# Tuning a minibinder against a YbaB/EbfC family protein

The target is a YbaB/EbfC family nucleoid-associated protein from Dactylosporangium. Its site is a long helical surface, rich in leucine and methionine, with neighboring loops and charged edges. The binder has 78 residues and meets it with two helices.

Target sequence: MTSPRDELQPRLEAMLEDANKLLGNAAEMQRKLKELTASTRSEDGFVVTTVDARGRLVQLDLDPRIYRAPNAGALGALIVETYQRAVEIVDVEMRKIIKRYLPEEFDMDKFAAIDFDKYASGRSAKTTGRGSR

Starting binder: QSSSSSSAASPAVIKELAINVLDRLIELKKKAKALAKDDDDHHHHSFLFEIISAYVMRKLQRLEDVIEELIELEEEEE

Backbone model:
């Protein structure tokens, strides 16, 4: 019924729309990652950390009751532990955002490995530039 | 010209479509490159966005190759 040429125009438009949608999704994903933060609270409630998608500590709240029995080493360890939990939450949320906005065939680990193999034939010789001399 | 009468206008229509798509590809390539540049100064996420940008650029290049093949096929027929 349809000629091969009648199928080409709709196919081209579908491919262009897919590319446009993919790019729009990637841009939206980038915006979401820039806005992403996570907050966690220590078990005693004295420490709250807030971490952004880049892993930066962007807010640290300390309860004044920490001064009742001061222990700098214990407080430092508690801050680090609370921070690390916030980073774990951000990492989980970041992976959910990436999966939502990129196609299923995009696998971050496989894609990176495939890209390095392709660049190794022409450019990726420096990706693991180990000056072992 | 009858059943493929759309083909009689097809060379001009295909060329107009290709020009429009190529213009939109230029804009999409600019946006893909911007993904990688925006995060370059801040942290490990720069590498993530370079990978995403490369993935998008590969998709856009494949689309461009298909368009070029369609243009060549149209020129070979007439």
């Amino acid at each position: 019924m349809t000629s091969p040429r009648d199928e080409l125009q709709p196919r081209l438009e579908a491919m262009l729309e897919d590319a446009n949608k993919l790019l729009g999704n990637a841009a939206e994903m980038q915006r979401k990652l820039k806005e992403l933060t996570a907050s966690t609270r220590s078990e005693d409630g004295f420490v709250v950390t807030t971490v952004d998608a880049r892993g930066r500590l962007v807010q640290l709240d300390l309860d004044p009751r920490i001064y009742r029995a001061p222990n700098a080493g214990a407080l430092g360890a508690l801050i680090v532990e609370t921070y690390q939990r916030a980073v774990e939450i951000v990492d989980v949320e970041m992976r959910k955002i990436i999966k939502r906005y990129l196609p299923e065939e995009f696998d971050m680990d496989k894609f990176a490995a495939i890209d390095f193999d392709k660049y190794a034939s022409g450019r990726s010789a420096k990706t693991t530039g180990r000056g072992s001399r | 010209q009858s059943s493929s009468s759309s083909s009689a206008a097809s060379p001009a229509v295909i060329k107009e479509l290709a020009i429009n798509v190529l213009d939109r590809l230029i804009e999409l390539k600019k946006k893909a490159k911007a993904l990688a540049k925006d995060d370059d100064d801040h942290h490990h996420h720069s590498f993530l966005f370079e990978i995403i940008s490369a993935y998008v650029m590969r998709k856009l290049q494949r689309l461009e190759d298909v368009i070029e093949e369609l243009i060549e096929l149209e020129e070979e027929e007439e």

All structures and binding changes here come from computer prediction, not measurement. Each candidate alters the current lead, initially the starting binder, and every substituted residue is the binder's.

## Lysine in place of Phe47

Phe47, in the second helix, makes no lasting contact with the target. Is lysine here expected to increase affinity?

Yes, an increase is expected, and this becomes the current lead. Lys47 has no lasting partner either, so any benefit may be indirect. Elsewhere, binder Arg24 gains a salt bridge to target Glu13.

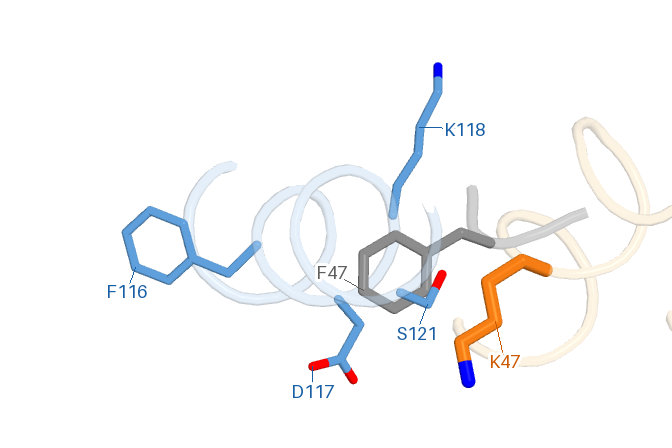
Lysine in place of Phe47 near target Phe116, Asp117 and Lys118, with the old side chain gray, the new one orange and target residues blue. The close-ups each come from a single predicted structure, whose polar contacts are dashed; only those that persist from model to model count as bonds in the text.

## Lysine, alanine and phenylalanine in place of Arg24, His44 and His45

Arg24, in the first helix, meets target Glu13 and Leu16. Both histidines touch target Arg54, and His45 also touches Ala53. True or false: this candidate binds less tightly than the current lead?

True, it is predicted to bind far less tightly, and is dropped. No reliable bound arrangement emerges, so the loss cannot be traced to one substitution.

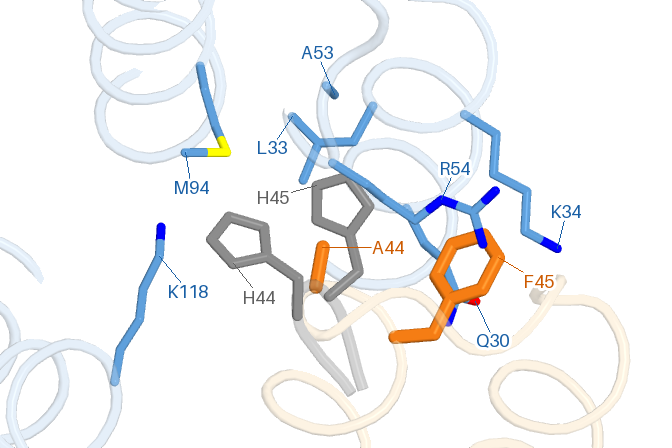
Alanine and phenylalanine in place of His44 and His45, overlaid on the earlier pose near target Leu33, Ala53 and Arg54.

## Aspartate in place of His42

His42, in the connecting loop, hydrogen-bonds to target Arg54. Does aspartate make this a weaker binder?

No, predicted binding is about unchanged, and the current lead stays. Asp42 finds no consistent partner, suggesting that the hydrogen bond is dispensable.

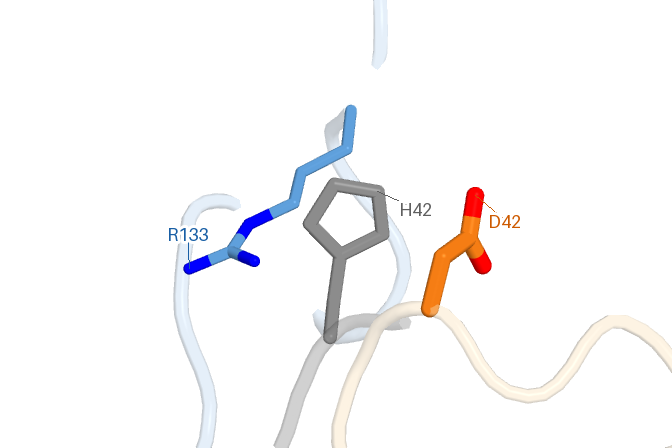
Aspartate in place of His42 near target Arg133, with the old binder overlaid on the new pose.

## Tyrosine and glutamine in place of His42 and Lys47

His42 bonds to target Arg54, while Lys47 has no regular partner. If your budget covers only improvements, does this pair qualify?

It doesn't; predicted binding falls steeply. The candidate has no dependable placement on the target, and either substitution could be responsible.

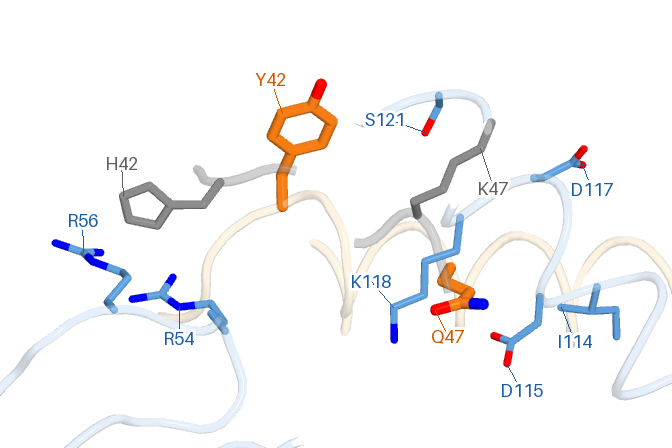
Tyrosine and glutamine in place of His42 and Lys47, overlaid on the earlier pose near target Arg54, Asp117 and Lys118.

## Glutamate and histidine in place of Arg24 and Leu25

Both old residues rest against target Leu16, and Arg24 pairs with target Glu13. Do these substitutions weaken the interaction?

Yes, the modelled interaction weakens, so neither is kept. Glu24 still meets Leu16 but loses the salt bridge, and His25 only grazes Leu16. Charge repulsion from Glu13 and poorer hydrophobic packing may both contribute.

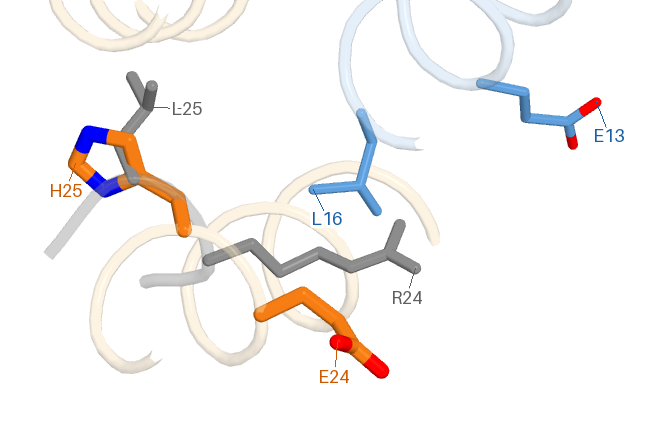
Glutamate and histidine in place of Arg24 and Leu25, beside target Glu13 and Leu16.

## Methionine and threonine in place of Leu17 and Leu48

Leu17 lies against target Leu8, Gln9 and Leu12, and Leu48 against target Ile98. Is this pair expected to raise affinity?

No, a decrease is expected, and the current lead stands. The bound arrangement is uncertain, though short, polar threonine could be a poor substitute for leucine beside Ile98.

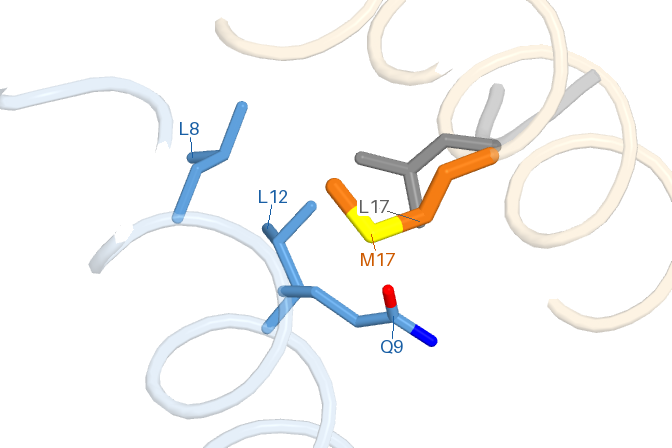
Methionine in place of Leu17, overlaid on the earlier pose near target Leu8, Gln9 and Leu12.

## Valine in place of Leu63

Leu63, in the second helix, contacts target Leu12, Met15 and Leu16. True or false: the valine candidate binds less tightly?

False; it is predicted to bind more tightly and becomes the current lead. Val63 keeps Met15 and Leu16, while binder Val66 picks up Leu12. The shorter hydrophobic side chain may let the helices settle together better.

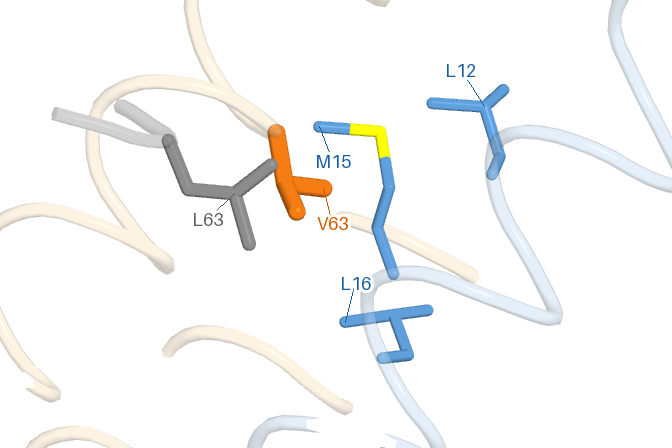
Valine in place of Leu63, with target Leu12, Met15 and Leu16.

## Glycine, alanine and glutamine in place of Ala9, Asp40 and Leu48

Loop residues Ala9 and Asp40 touch target Arg5 and, faintly, Lys34, respectively. Leu48 sits against target Ile98. Does this trio make a weaker binder?

Yes, a weaker one by prediction, and it is set aside. Gly9 loses contact, Ala40 brushes target Arg54, and Gln48 trades Ile98 for target Met108. A polar residue at 48 again accompanies a loss, though never as the sole change.

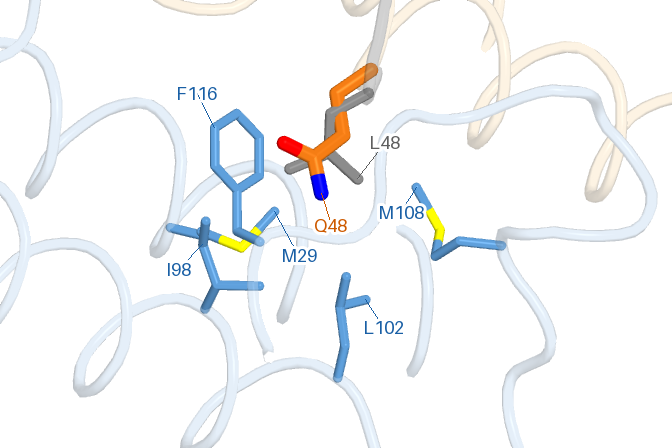
Glutamine in place of Leu48, with target Ile98, Leu102 and Met108.

## Lysine in place of Leu17, asparagine in place of Asp40 and Leu73

Leu17 now touches target Gln9, Asp40 skims target Lys34, and Leu73 has no regular partner. Does this candidate earn a place on an improvements-only budget?

It doesn't; computed binding goes down. Lys17 retains Gln9, Asn40 disengages, and Asn73 just reaches target Arg5. Binder Leu25 and His44 also lose contacts, and no single cause stands out.

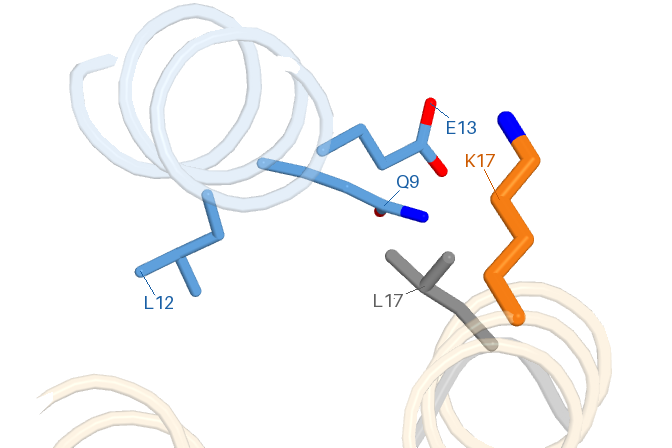
Lysine in place of Leu17, with target Gln9, Leu12 and Glu13.

## Glycine and tyrosine in place of Ala32 and Phe49

Ala32 meets target Leu23, while Phe49 nestles among target Ala26, Met29, Gln30 and Leu33. Does this pair loosen the interaction?

Yes, the predicted interaction is much weaker, and the pair is dropped. The binder shifts, and neither new residue holds a contact. Tyrosine's hydroxyl may suit that largely nonpolar patch poorly, or glycine may destabilize the first helix.

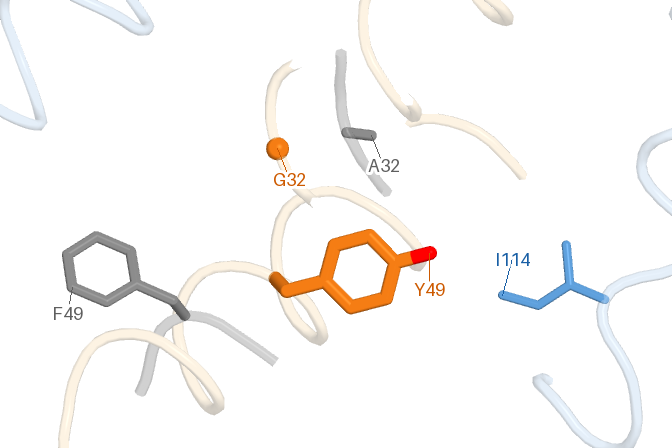
Glycine and tyrosine in place of Ala32 and Phe49, with target Ile114 drawn and the old binder overlaid on the new pose.

## Glutamine in place of Lys47

In the current lead, Lys47 only brushes target Tyr119. Is glutamine expected to increase affinity?

No, a large decrease is expected, with no trustworthy bound arrangement, so lysine stays. This substitution may also account for the earlier loss alongside Tyr42. Lysine outperforms both phenylalanine and glutamine, which suggests that positive charge helps, although the contacts do not show how.

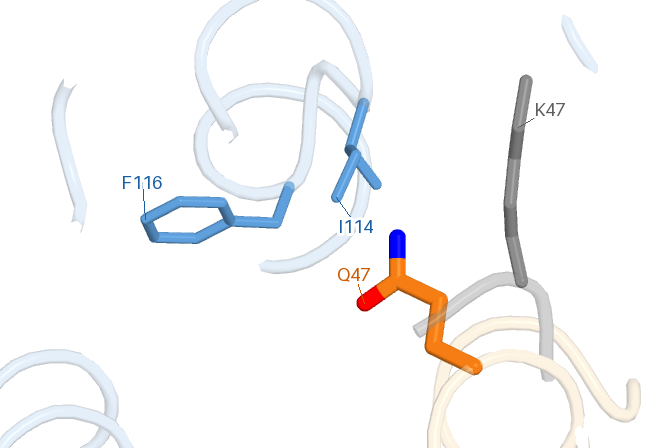
Glutamine in place of Lys47, overlaid on the earlier pose near target Ile114 and Phe116.

## Valine and lysine in place of Leu25 and His44

Leu25 leans on target Leu16, and His44 touches and hydrogen-bonds to target Arg54. True or false: this candidate binds less tightly?

False; modelled binding tightens, and both substitutions enter the current lead. Val25 only grazes Leu16, Lys44 lies against target Tyr119, and binder Asp38 gains a salt bridge to target Lys34. That bridge may help, but the credit cannot be divided between the substitutions.

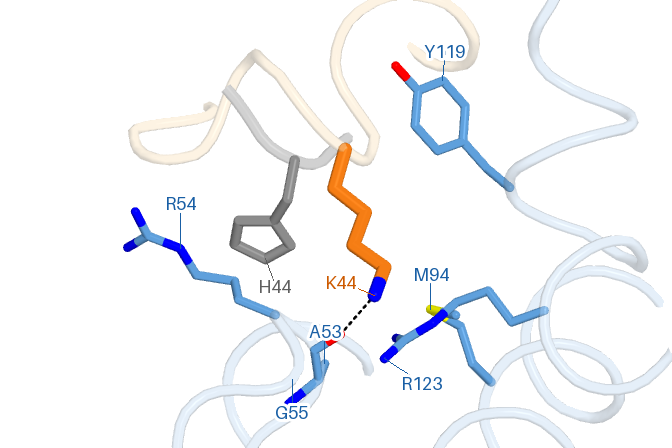
Lysine in place of His44, with target Ala53, Arg54 and Tyr119.

## Glycine in place of Lys44

Lys44, near the start of the second helix, rests on target Tyr119. Does removing its side chain make a weaker binder?

No, computed binding is about the same, and Lys44 is retained. Gly44 makes no lasting contact, so the Tyr119 contact probably contributes little to the previous gain.

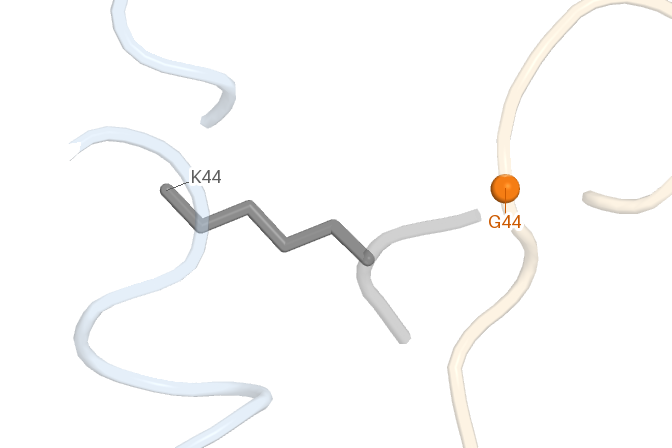
Glycine in place of Lys44, with the old binder overlaid on the new pose and no target residue close enough to draw.

## Leucine, isoleucine and valine in place of Arg24, Leu28 and Ala32

Along the first helix, Arg24 touches target Leu16, Leu28 meets target Asn20 and Leu23, and Ala32 skims Leu23. Would this trio qualify if you could fund only gains?

It wouldn't; predicted binding drops sharply. Leu24 and Ile28 both contact Leu16, and Val32 engages Leu23, while binder Lys59 loses target Leu22 and its salt bridge to Asp18. The new side chains may disturb how both helices sit.

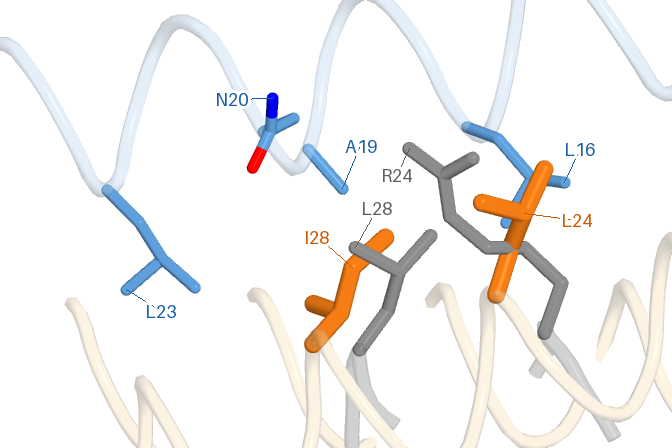
Leucine and isoleucine in place of Arg24 and Leu28, with target Leu16, Asn20 and Leu23.

## Threonine, phenylalanine and isoleucine in place of Ala32, His45 and Val56

Ala32 skims target Leu23, His45 touches target Leu33, and Val56 meets target Leu22 and Leu23. Do these substitutions weaken the interaction?

No, the modelled interaction tightens, making this the current lead. Thr32 and Ile56 keep the old partners, Phe45 reaches target Leu33, Ala53 and Met94, and binder Lys44 pairs with target Asp91. Fuller hydrophobic packing is a plausible cause. However, Phe45 also appears in an earlier, much poorer candidate, so any benefit may depend on its surroundings.

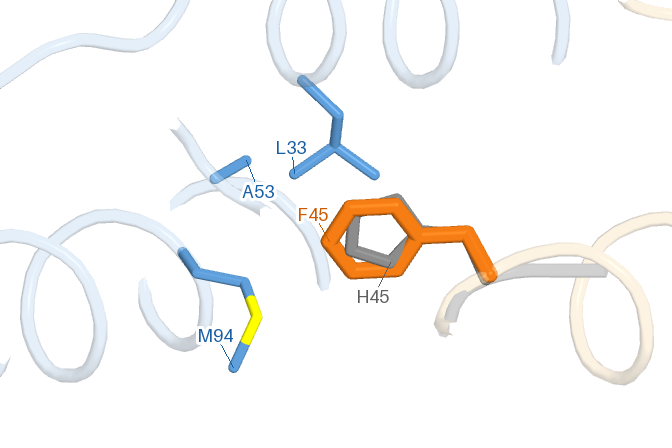
Phenylalanine in place of His45, with target Leu33, Ala53 and Met94.

## Glycine, threonine and isoleucine in place of His43, Tyr55 and Leu70

His43 grazes target Arg54, Tyr55 contacts target Leu22, Glu105 and Phe106, and Leu70 meets target Arg5 and Leu8. Is this trio expected to raise affinity?

No, little change is expected, and the current lead stays. Gly43 disengages, but Thr55 keeps Leu22 and Phe106, and Ile70 keeps Leu8. Binder Lys59 gains a salt bridge to Glu105, perhaps offsetting the lost contacts.

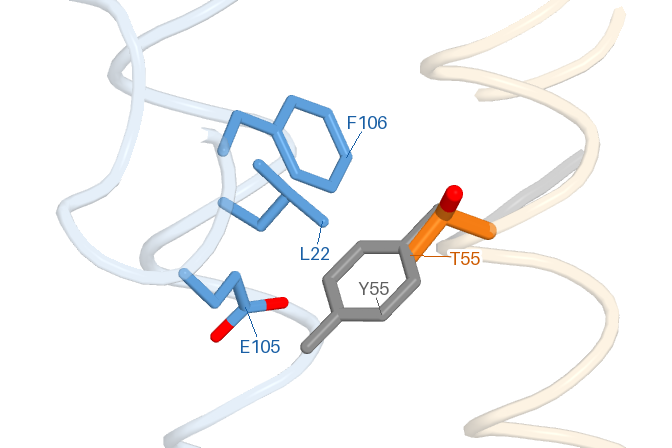
Threonine in place of Tyr55, with target Leu22, Glu105 and Phe106.

## Threonine in place of Val21

Val21, in the first helix, touches target Leu12. True or false: the threonine candidate binds less tightly?

False; predicted binding is roughly equal, and valine stays. Thr21 contacts target Leu16 instead, and its similar branched shape probably explains the tolerance.

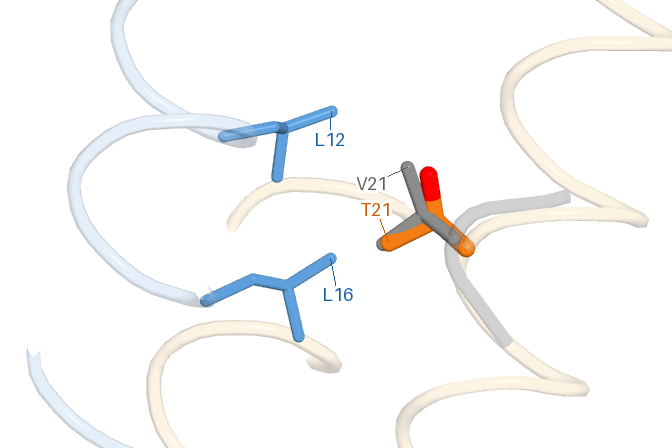
Threonine in place of Val21, with target Leu12 and Leu16.

## The final design and what this target wants

The best design carries Val25, Thr32, Lys44, Phe45, Lys47, Ile56 and Val63. It is predicted to bind far better than the starting binder, with a confidently modelled interface.

Final binder: QSSSSSSAASPAVIKELAINVLDRVIELKKKTKALAKDDDDHHKFSKLFEIISAYIMRKLQRVEDVIEELIELEEEEE

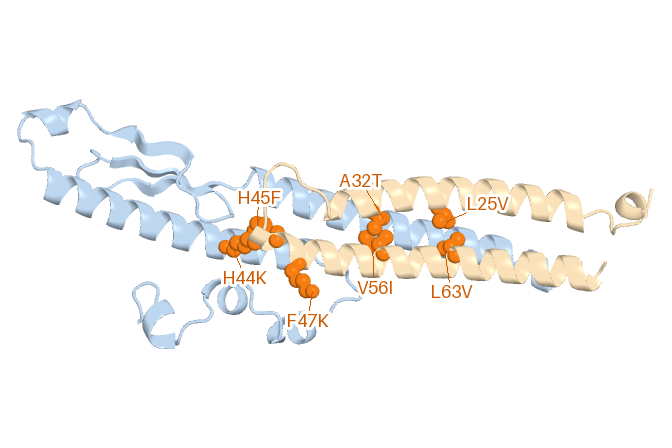
The final complex, with the target pale blue, the binder pale orange and side chains that differ from the start as orange spheres.

The predictions favor a long hydrophobic face. Binder Leu17, Val21, Val63, Val66, Ile67 and Leu70 cover the target stretch from Leu8 to Leu16, with valine preferred over leucine at 63. Binder Ile56 meets target Leu22 and Leu23, Phe45 and Phe49 share target Leu33, and Leu48 meets target Ile98 and Phe111.

Around that face, the modelled complex pairs opposite charges: binder Arg24 with target Glu13, Lys59 with Asp18, Asp40 with Lys34, Asp41 with Arg54, and Glu74 and Glu77 with Arg5. The predictions also favor lysine at binder position 47 despite its scant contact, while positions 21, 42 and 44 tolerate some change.

The clearest thing to avoid is glutamine at 47. Polar residues at 48, tyrosine at 49, glycine at 32 and replacements for Leu17 or Arg24 also accompany predicted losses, but only in combination with other substitutions, so those cautions are less certain.